Biochemist: One helical tyrosine on the target meets both CDR1 and CDR2 of this nanobody. The target is an OmpH family outer membrane protein from Leucothrix: MLYRSLSVAIIVLLSWFTYASMQSNQQIKQQLSLLQSQFGQNVEPLVEKQLLMNEQMEQIRAYMTKQDQIAKEKKKVEASLSRQKQITALYATYSKVLKADALRGAKKYPEASALLKGTKKEIWKAGDLYKEHQKSLRGLMQTIDALVNAWNAKDGSKNAAKVYNTLDKVLQDKSK

The starting nanobody is: EVQLVESGGGLVQAGGSLRLSCVASGISFFPKATAWYRQPPGNERDWVATIHRSVTAYADSVKGRFTVSRDNAKNTLYLQMNSLEPEDTATYYCWDKFNAIWGQGTLVTVSS

Predicted structure:
């Protein structure tokens, strides 16, 4: 009698522990599923946004690199243009010296001397551009002054050949 | 003997074109500065254009209309005259400053 009651009590207790353990396990699975869902909702969108931002940063870097290249090309073109303007200005000065010498030959001395005197500034500045020719170019200041004085005194016996020949030599020199 | 011979002159209507030539013998045009002059009827000789090596200069009255050039192999100086006006009527001369020599001239007449 007592032996049978003890066996039944043990079976009931074991059944109770088994049932309670199964309920706890189901609650843990539900909580894990909820946490996995919250993790996917909160973290995966941030990873996707980070990937999109990395793509946008690559596009910005490519754009900035292209703008830097364009800026370097622009500086190179501007330097080349400035050099061509200086060469063109010296050729224009050369033509003015030829015109001044022609006016001297026509005995138009005030016009000839004024035009030749007006070339001094550009010839002086060319000495800064053509440093290998600086002495010869700046030495023309005395030559021009002597010609202007002679032509103002109506002495046309001296021509401007030294001036325009020196300018020609400077402009033909490819080592500039 | 040094000689300069101009050619290519004639009668042309206003707005027309002519090309003058000056052939040198006994001297070389290159590399010297050489020039064209003109003498209108009843007036003094006026400078027209100069060429030295590759650089040119023009009188204001002809700039943009006339072009001076040189053929070194033919020892010949050229003047291309475009958009001619009656005021361009003159005898045209080539000139070598260093030898003080004029050609005989070539007459250009521009009719209105």
């Amino acid at each position: 009698m007592l032996y049978r009651s003890l066996s039944v009590a043990i079976i009931v207790l074991l059944s109770w522990f088994t049932y309670a353990s199964m309920q706890s396990n189901q609650q843990i699975k539900q909580q894990l599923s909820l946490l996995q869902s919250q993790f996917g909702q909160n973290v995966e969108p941030l990873v996707e946004k980070q990937l999109l931002m990395n793509e946008q940063m690559e596009q910005i870097r490519a754009y900035m690199t292209k703008q830097d290249q364009i800026a370097k090309e622009k500086k190179k073109v501007e330097a080349s243009l400035s050099r061509q303007k200086q060469i063109t200005a010296l050729y224009a000065t050369y033509s003015k010296v030829l015109k001044a010498d022609a006016l001297r030959g026509a005995k138009k001395y005030p016009e000839a001397s004024a035009l030749l005197k007006g070339t001094k500034k550009e010839i002086w500045k060319a000495g800064d551009l053509y440093k290998e020719h600086q002495k010869s170019l700046r030495g023309l200041m005395q030559t021009i002054d002597a010609l202007v004085n002679a032509w103002n005194a109506k002495d046309g016996s001296k021509n401007a050949a030294k001036v325009y020949n020196t300018l020609d030599k400077v402009l033909q020199d490819k080592s500039k | 003997e040094v000689q300069l011979v101009e050619s290519g002159g004639g009668l042309v209507q206003a707005g027309g074109s002519l090309r003058l030539s000056c052939v040198a013998s006994g001297i070389s045009f290159f590399p010297k500065a050489t020039a064209w002059y003109r003498q209108p009827p009843g007036n003094e000789r006026d400078w027209v254009a100069t060429i030295h090596r590759s650089v040119t200069a023009y009188a204001d009255s002809v700039k943009g209309r006339f072009t001076v050039s040189r053929d070194n192999a033919k020892n010949t100086l050229y003047l291309q005259m475009n958009s001619l006006e009656p005021e361009d009527t003159a005898t045209y001369y080539c000139w070598d400053k260093f030898n003080a020599i004029w050609g005989q001239g070539t007459l250009v007449t521009v009719s209105s």

Structural biologist: That is the target's Tyr164, numbering each chain sequentially, without an antibody scheme. Every structure and outcome here comes from computation, with nothing measured. Each round mutates the template, meaning the best design so far.

Biochemist: First, R53Q+F98P. The binder's Arg53, in CDR2, forms a salt bridge with target Asp168; its Phe98, in CDR3, makes no steady contact. Should affinity rise or fall?

Structural biologist: It is expected to fall, and no reliable pose emerges. Glutamine gives up the charge pairing and proline may distort CDR3; either could be responsible.

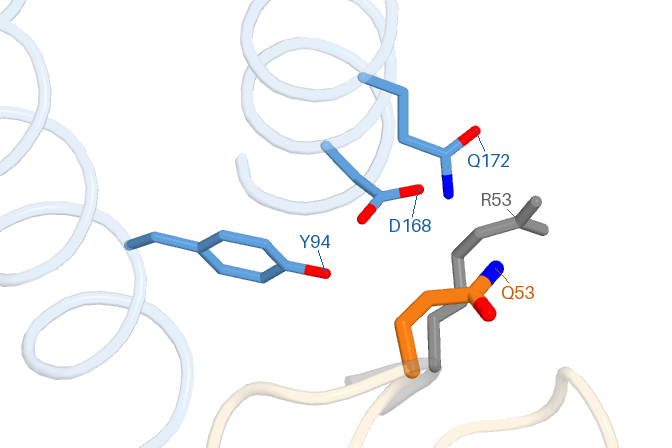
R53Q near target Tyr94, Asp168 and Gln172, with the old side chain gray, the new orange and target residues blue. Each close-up shows one of several predicted models, with close polar atoms joined by dashes; the text goes by what most predictions agree on, which may be fewer bonds.

Biochemist: Next, H52T+T56Y in CDR2. His52 hydrogen-bonds to target Tyr94 and Asn165 and lies against Leu98 and Tyr164. Thr56 makes a backbone hydrogen bond with target Ser95. Which binds tighter, variant or template?

Structural biologist: The template, by prediction. The variant cannot be placed confidently. Threonine is probably too short to bridge histidine's partners, though the bulky tyrosine may contribute.

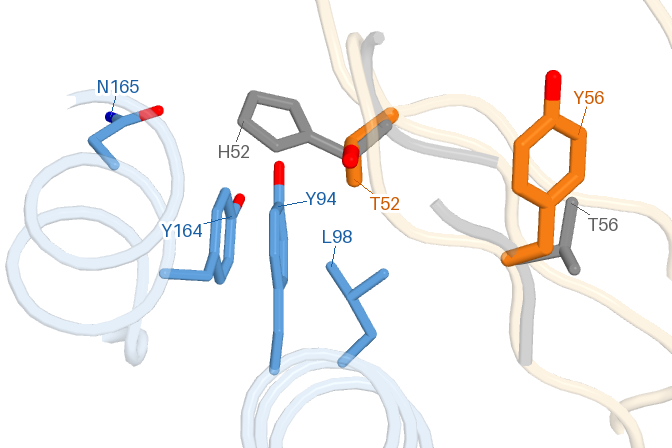
H52T+T56Y laid onto the template's pose, with target Tyr94, Leu98, Tyr164 and Asn165.

Biochemist: R53P+F98I replaces the arginine paired with target Asp168 and the noncontacting phenylalanine. What is the expected effect?

Structural biologist: Diminished binding, with an uncertain pose. Proline cannot form the salt bridge and restricts the backbone, but its effect is inseparable from isoleucine's.

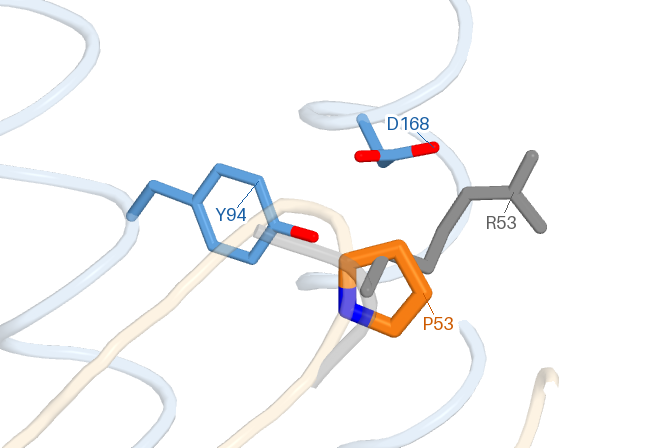
R53P laid onto the template's pose, beside target Tyr94 and Asp168.

Biochemist: With V55F+T56Q, is binding gained or reduced? CDR2's Val55 nestles among target Tyr91, Tyr94, Ser95 and Leu98, while Thr56 has its backbone bond to Ser95.

Structural biologist: Reduced, in the prediction, and no convincing complex forms. Phenylalanine may crowd a spot that valine fits, although glutamine could also matter.

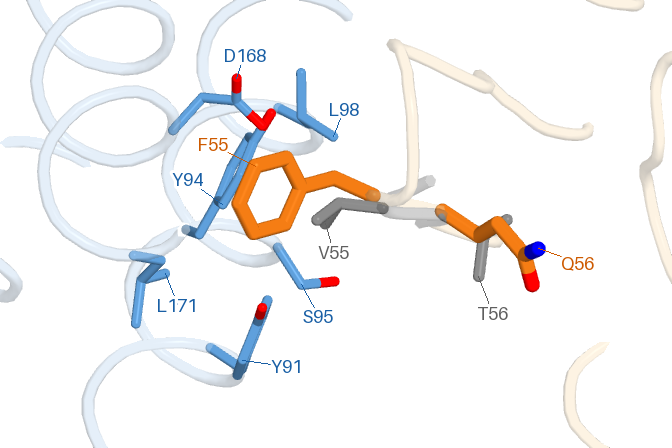
V55F+T56Q laid onto the template's pose, with target Tyr91, Tyr94, Ser95, Leu98 and Asp168.

Biochemist: R53L+F98A again changes target Asp168's partner and the phenylalanine without steady contacts. Does it disrupt association?

Structural biologist: Yes, disruption is predicted, with no dependable pose. Leucine offers a carboxylate no polar partner. Still, all three of these pairs also remove the binder's Phe98, which might support CDR3's shape.

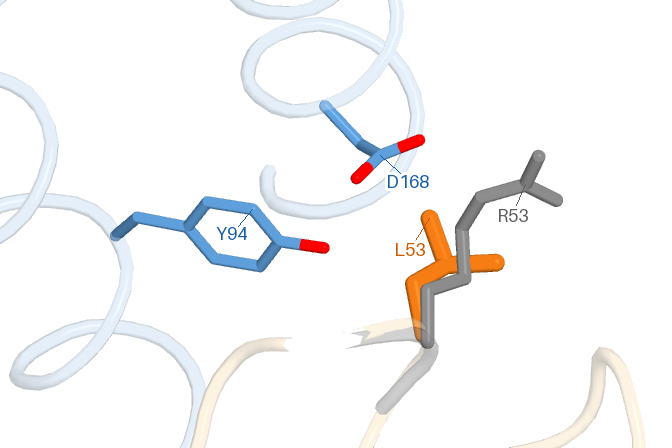
R53L laid onto the template's pose, beside target Tyr94 and Asp168.

Biochemist: Is S54T+T56H bad news for binding? In CDR2, Ser54 has no steady partner, and Thr56 bonds through backbone to target Ser95.

Structural biologist: Yes, it is predicted to be, and the placement is unreliable. Perhaps this turn dislikes extra bulk, but Thr56 never changes alone, so that remains a guess.

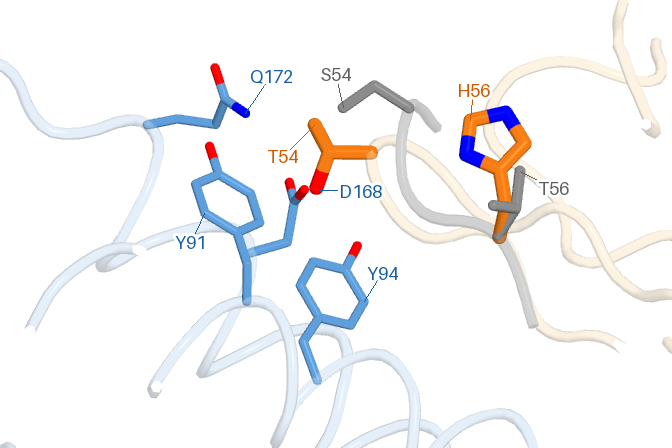
S54T+T56H laid onto the template's pose, near target Tyr91, Tyr94, Asp168 and Gln172.

Biochemist: Now K97N+A100Q in CDR3. Lys97 forms a salt bridge with target Asp101 but sits near positive Arg104. Ala100 touches nothing steadily. Affinity-enhancing or reducing?

Structural biologist: Expected to be strongly enhancing, and this becomes the template. Asn97 hydrogen-bonds to both Asp101 and Arg104, while Gln100 grazes target Ser157. A neutral amide donates and accepts hydrogen bonds, so it plausibly suits adjacent opposite charges, though neither mutation is isolated. The framework joins in too: Tyr37 bonds to target Ala102's backbone and rests on Ala106, and Asp46 pairs with target Lys108. The binder's Ala57 loses touch with target Leu98.

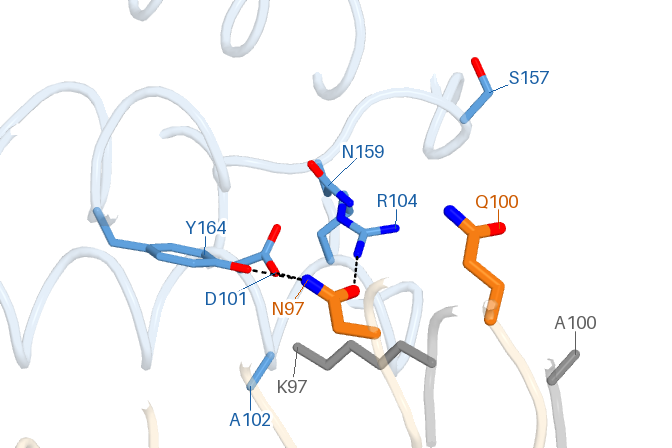
K97N+A100Q with target Asp101, Arg104, Ser157, Asn159 and Tyr164.

Biochemist: Compare R53S+A57V, both in CDR2, with that template. Arg53 still pairs with target Asp168, and Ala57 rests on target Ser95. Which binds tighter?

Structural biologist: The variant is predicted to, and it carries forward. Ser53 hydrogen-bonds to Asp168 and Gln172, so the salt bridge is dispensable here. Val57 reaches Leu98 as well as Ser95. A shorter polar group and a larger hydrophobe may together seat the loop better. Binder His52 and Asn97 gain backbone bonds with target Tyr94 and Asn159, respectively, while Thr56 loses its own.

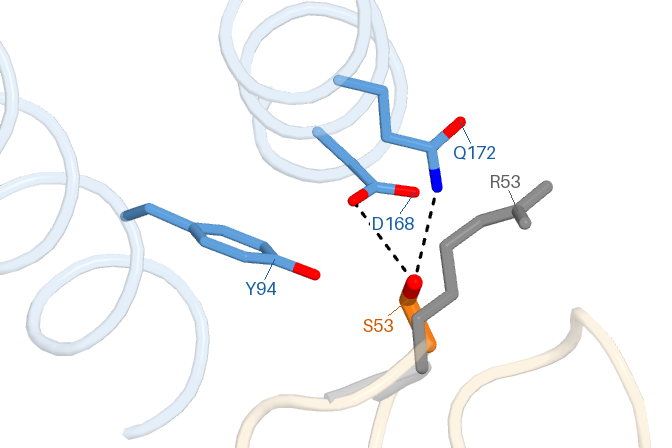
R53S beside target Tyr94, Asp168 and Gln172.

Biochemist: What is expected of V55W+N97D? Val55 contacts target Tyr91, Tyr94 and Leu98. Asn97 now bonds to target Asp101, Arg104, Tyr164 and Asn159.

Structural biologist: Greatly diminished binding, with no trustworthy pose. Tryptophan may be too large for valine's place, and aspartate brings negative charge beside Asp101. This pair alone cannot separate those explanations.

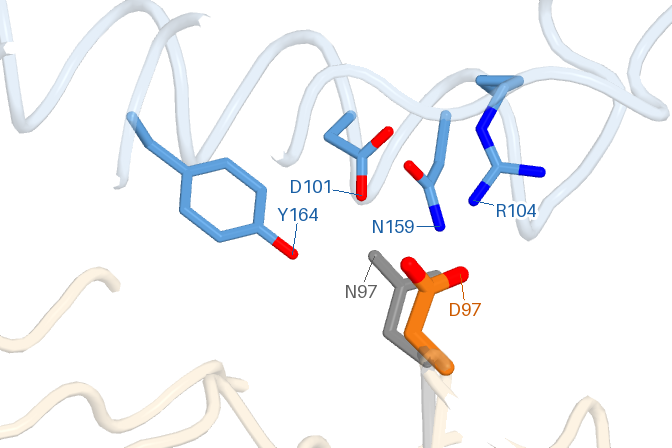
N97D laid onto the template's pose, among target Asp101, Arg104, Asn159 and Tyr164.

Biochemist: Then V57A+Y58D in CDR2. Val57 lies against target Ser95 and Leu98; Tyr58 has no steady contact. Is binding gained or reduced?

Structural biologist: Reduced, as modelled. Ala57 still touches both, plus target Lys99, which Asp58 only brushes. Thr56 regains its backbone bond, but Asn97 loses its backbone bond to target Asn159, and His52 and Tyr37 lose some packing. Alanine may fill the space less well, though the contacts don't settle it.

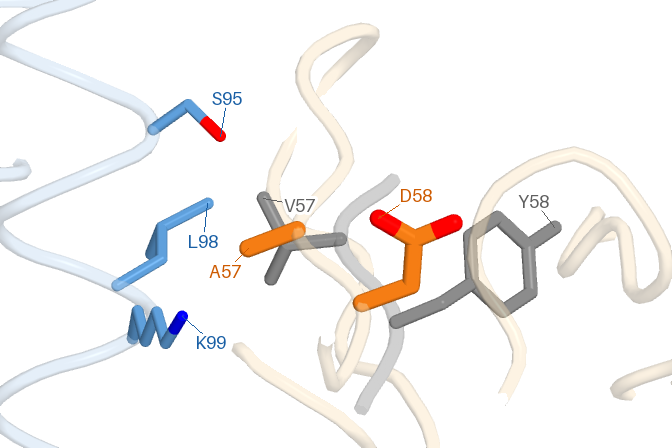
V57A+Y58D with target Ser95, Leu98 and Lys99.

Biochemist: Does S53R+V55H disrupt association? Ser53 bonds to target Asp168 and Gln172, and Val55 sits against target Tyr91, Tyr94 and Leu98.

Structural biologist: No, predicted association is essentially unaffected, and the template stays. Arg53 restores the Asp168 salt bridge, His55 touches only Tyr94, and His52 and Asn97 lose their backbone bonds. Gains and losses may cancel. Evidently position 55 can accommodate some rings.

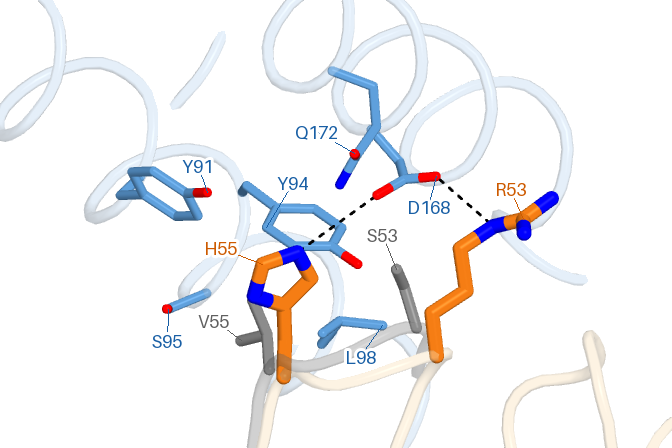
S53R+V55H with target Tyr91, Tyr94, Leu98, Asp168 and Gln172.

Biochemist: Is S53G+N97D bad news? Ser53 holds target Asp168 and Gln172, and Asn97 links target Asp101, Arg104, Tyr164 and Asn159.

Structural biologist: Neither good nor bad, by prediction, so we keep the template. Gly53 hardly reaches target Tyr94 and Asp168. Asp97 bonds to Asn159 and forms a salt bridge with Arg104, perhaps offsetting repulsion from Asp101. Since aspartate is tolerated here, tryptophan becomes the likelier cause of the V55W+N97D result.

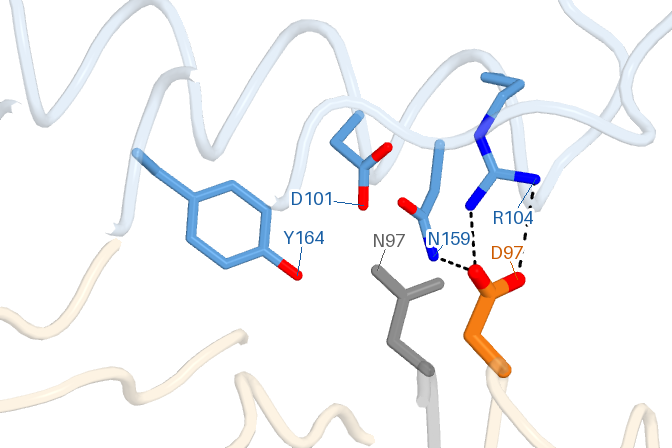
N97D among target Asp101, Arg104, Asn159 and Tyr164.

Biochemist: In CDR1, K32G+A33L. Lys32 has no steady contact, and Ala33 leans on target Tyr164. Should this enhance or reduce affinity?

Structural biologist: It is expected to enhance it, giving a new template. Gly32 has no steady partner either, and Leu33 meets the same tyrosine. Leucine might cover more of the ring, or glycine might relax the loop; the unchanged partners don't explain the gain.

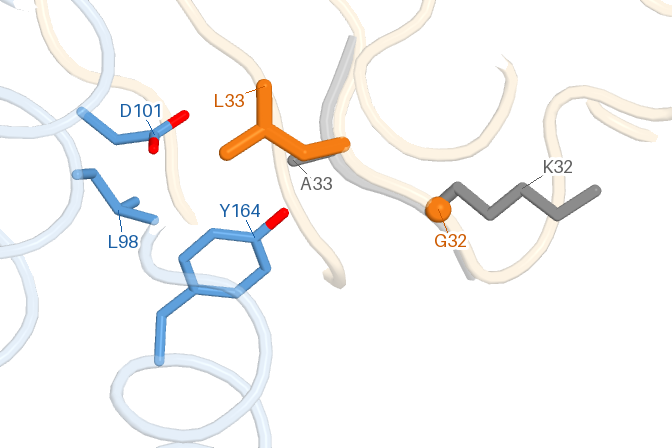
K32G+A33L near target Leu98, Asp101 and Tyr164.

Biochemist: Take Y58D+Q100S. Tyr58 now skims target Lys99, and Gln100 hydrogen-bonds to target Ser157's backbone. Which binds tighter, variant or template?

Structural biologist: Neither; the predictions look equivalent, and the template remains. Both new residues lack steady contacts, and Asn97 loses its backbone bond to target Asn159. These positions seem peripheral, which points toward Asn97 in the K97N+A100Q gain and Ala57 in the V57A+Y58D loss.

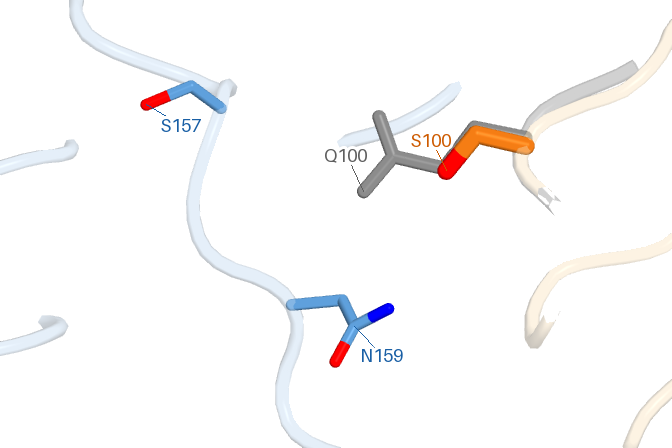
Q100S beside target Ser157 and Asn159.

Biochemist: And L33I+N97G? Leu33 rests on target Tyr164, while Asn97 bonds to that tyrosine and to Asp101, Arg104 and Asn159. What is the expected effect?

Structural biologist: Sharply diminished binding, without a credible pose. Glycine removes the side chain behind most of those bonds and may loosen CDR3. Isoleucine's different branching could also fit the tyrosine poorly.

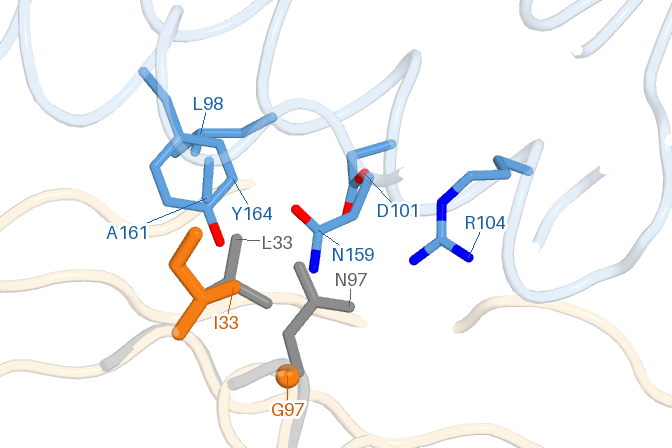
L33I+N97G laid onto the template's pose, with target Asp101, Arg104, Asn159 and Tyr164.

Biochemist: Which design comes out best overall?

Structural biologist: The one carrying K32G+A33L+R53S+A57V+K97N+A100Q, with a confidently modelled interface and far better predicted binding than the start: EVQLVESGGGLVQAGGSLRLSCVASGISFFPGLTAWYRQPPGNERDWVATIHSSVTVYADSVKGRFTVSRDNAKNTLYLQMNSLEPEDTATYYCWDNFNQIWGQGTLVTVSS

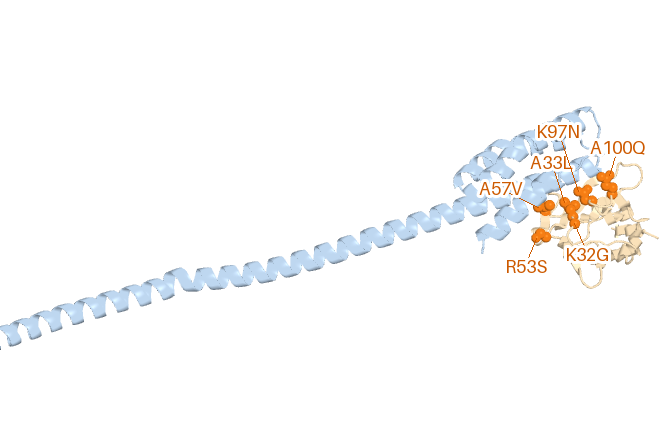
The whole final complex, target pale blue and binder pale orange, with side chains that differ from the start as orange spheres.

Biochemist: So what does this target want from a binder?

Structural biologist: The predictions favor asparagine at binder position 97, bridging target Asp101 and Arg104, with aspartate tolerated. They favor keeping His52 among target Tyr94, Leu98, Tyr164 and Asn165, and valines at 55 and 57 against the helix bearing Leu98. Leu33, accompanied by Gly32, suits target Tyr164. Serine at 53 suits target Asp168 and Gln172, though arginine and glycine are tolerated. Framework Tyr37, Asp46 and Trp47 extend the interface across the target from Lys99 to Lys108, while binder positions 58 and 100 seem forgiving.

Because mutations come in pairs, the cautions are inferences. The predictions argue against phenylalanine or tryptophan at 55, larger residues at 56, shrinking 52 or 57, glycine at 97 together with isoleucine at 33, and replacing the binder's Arg53 and Phe98 together.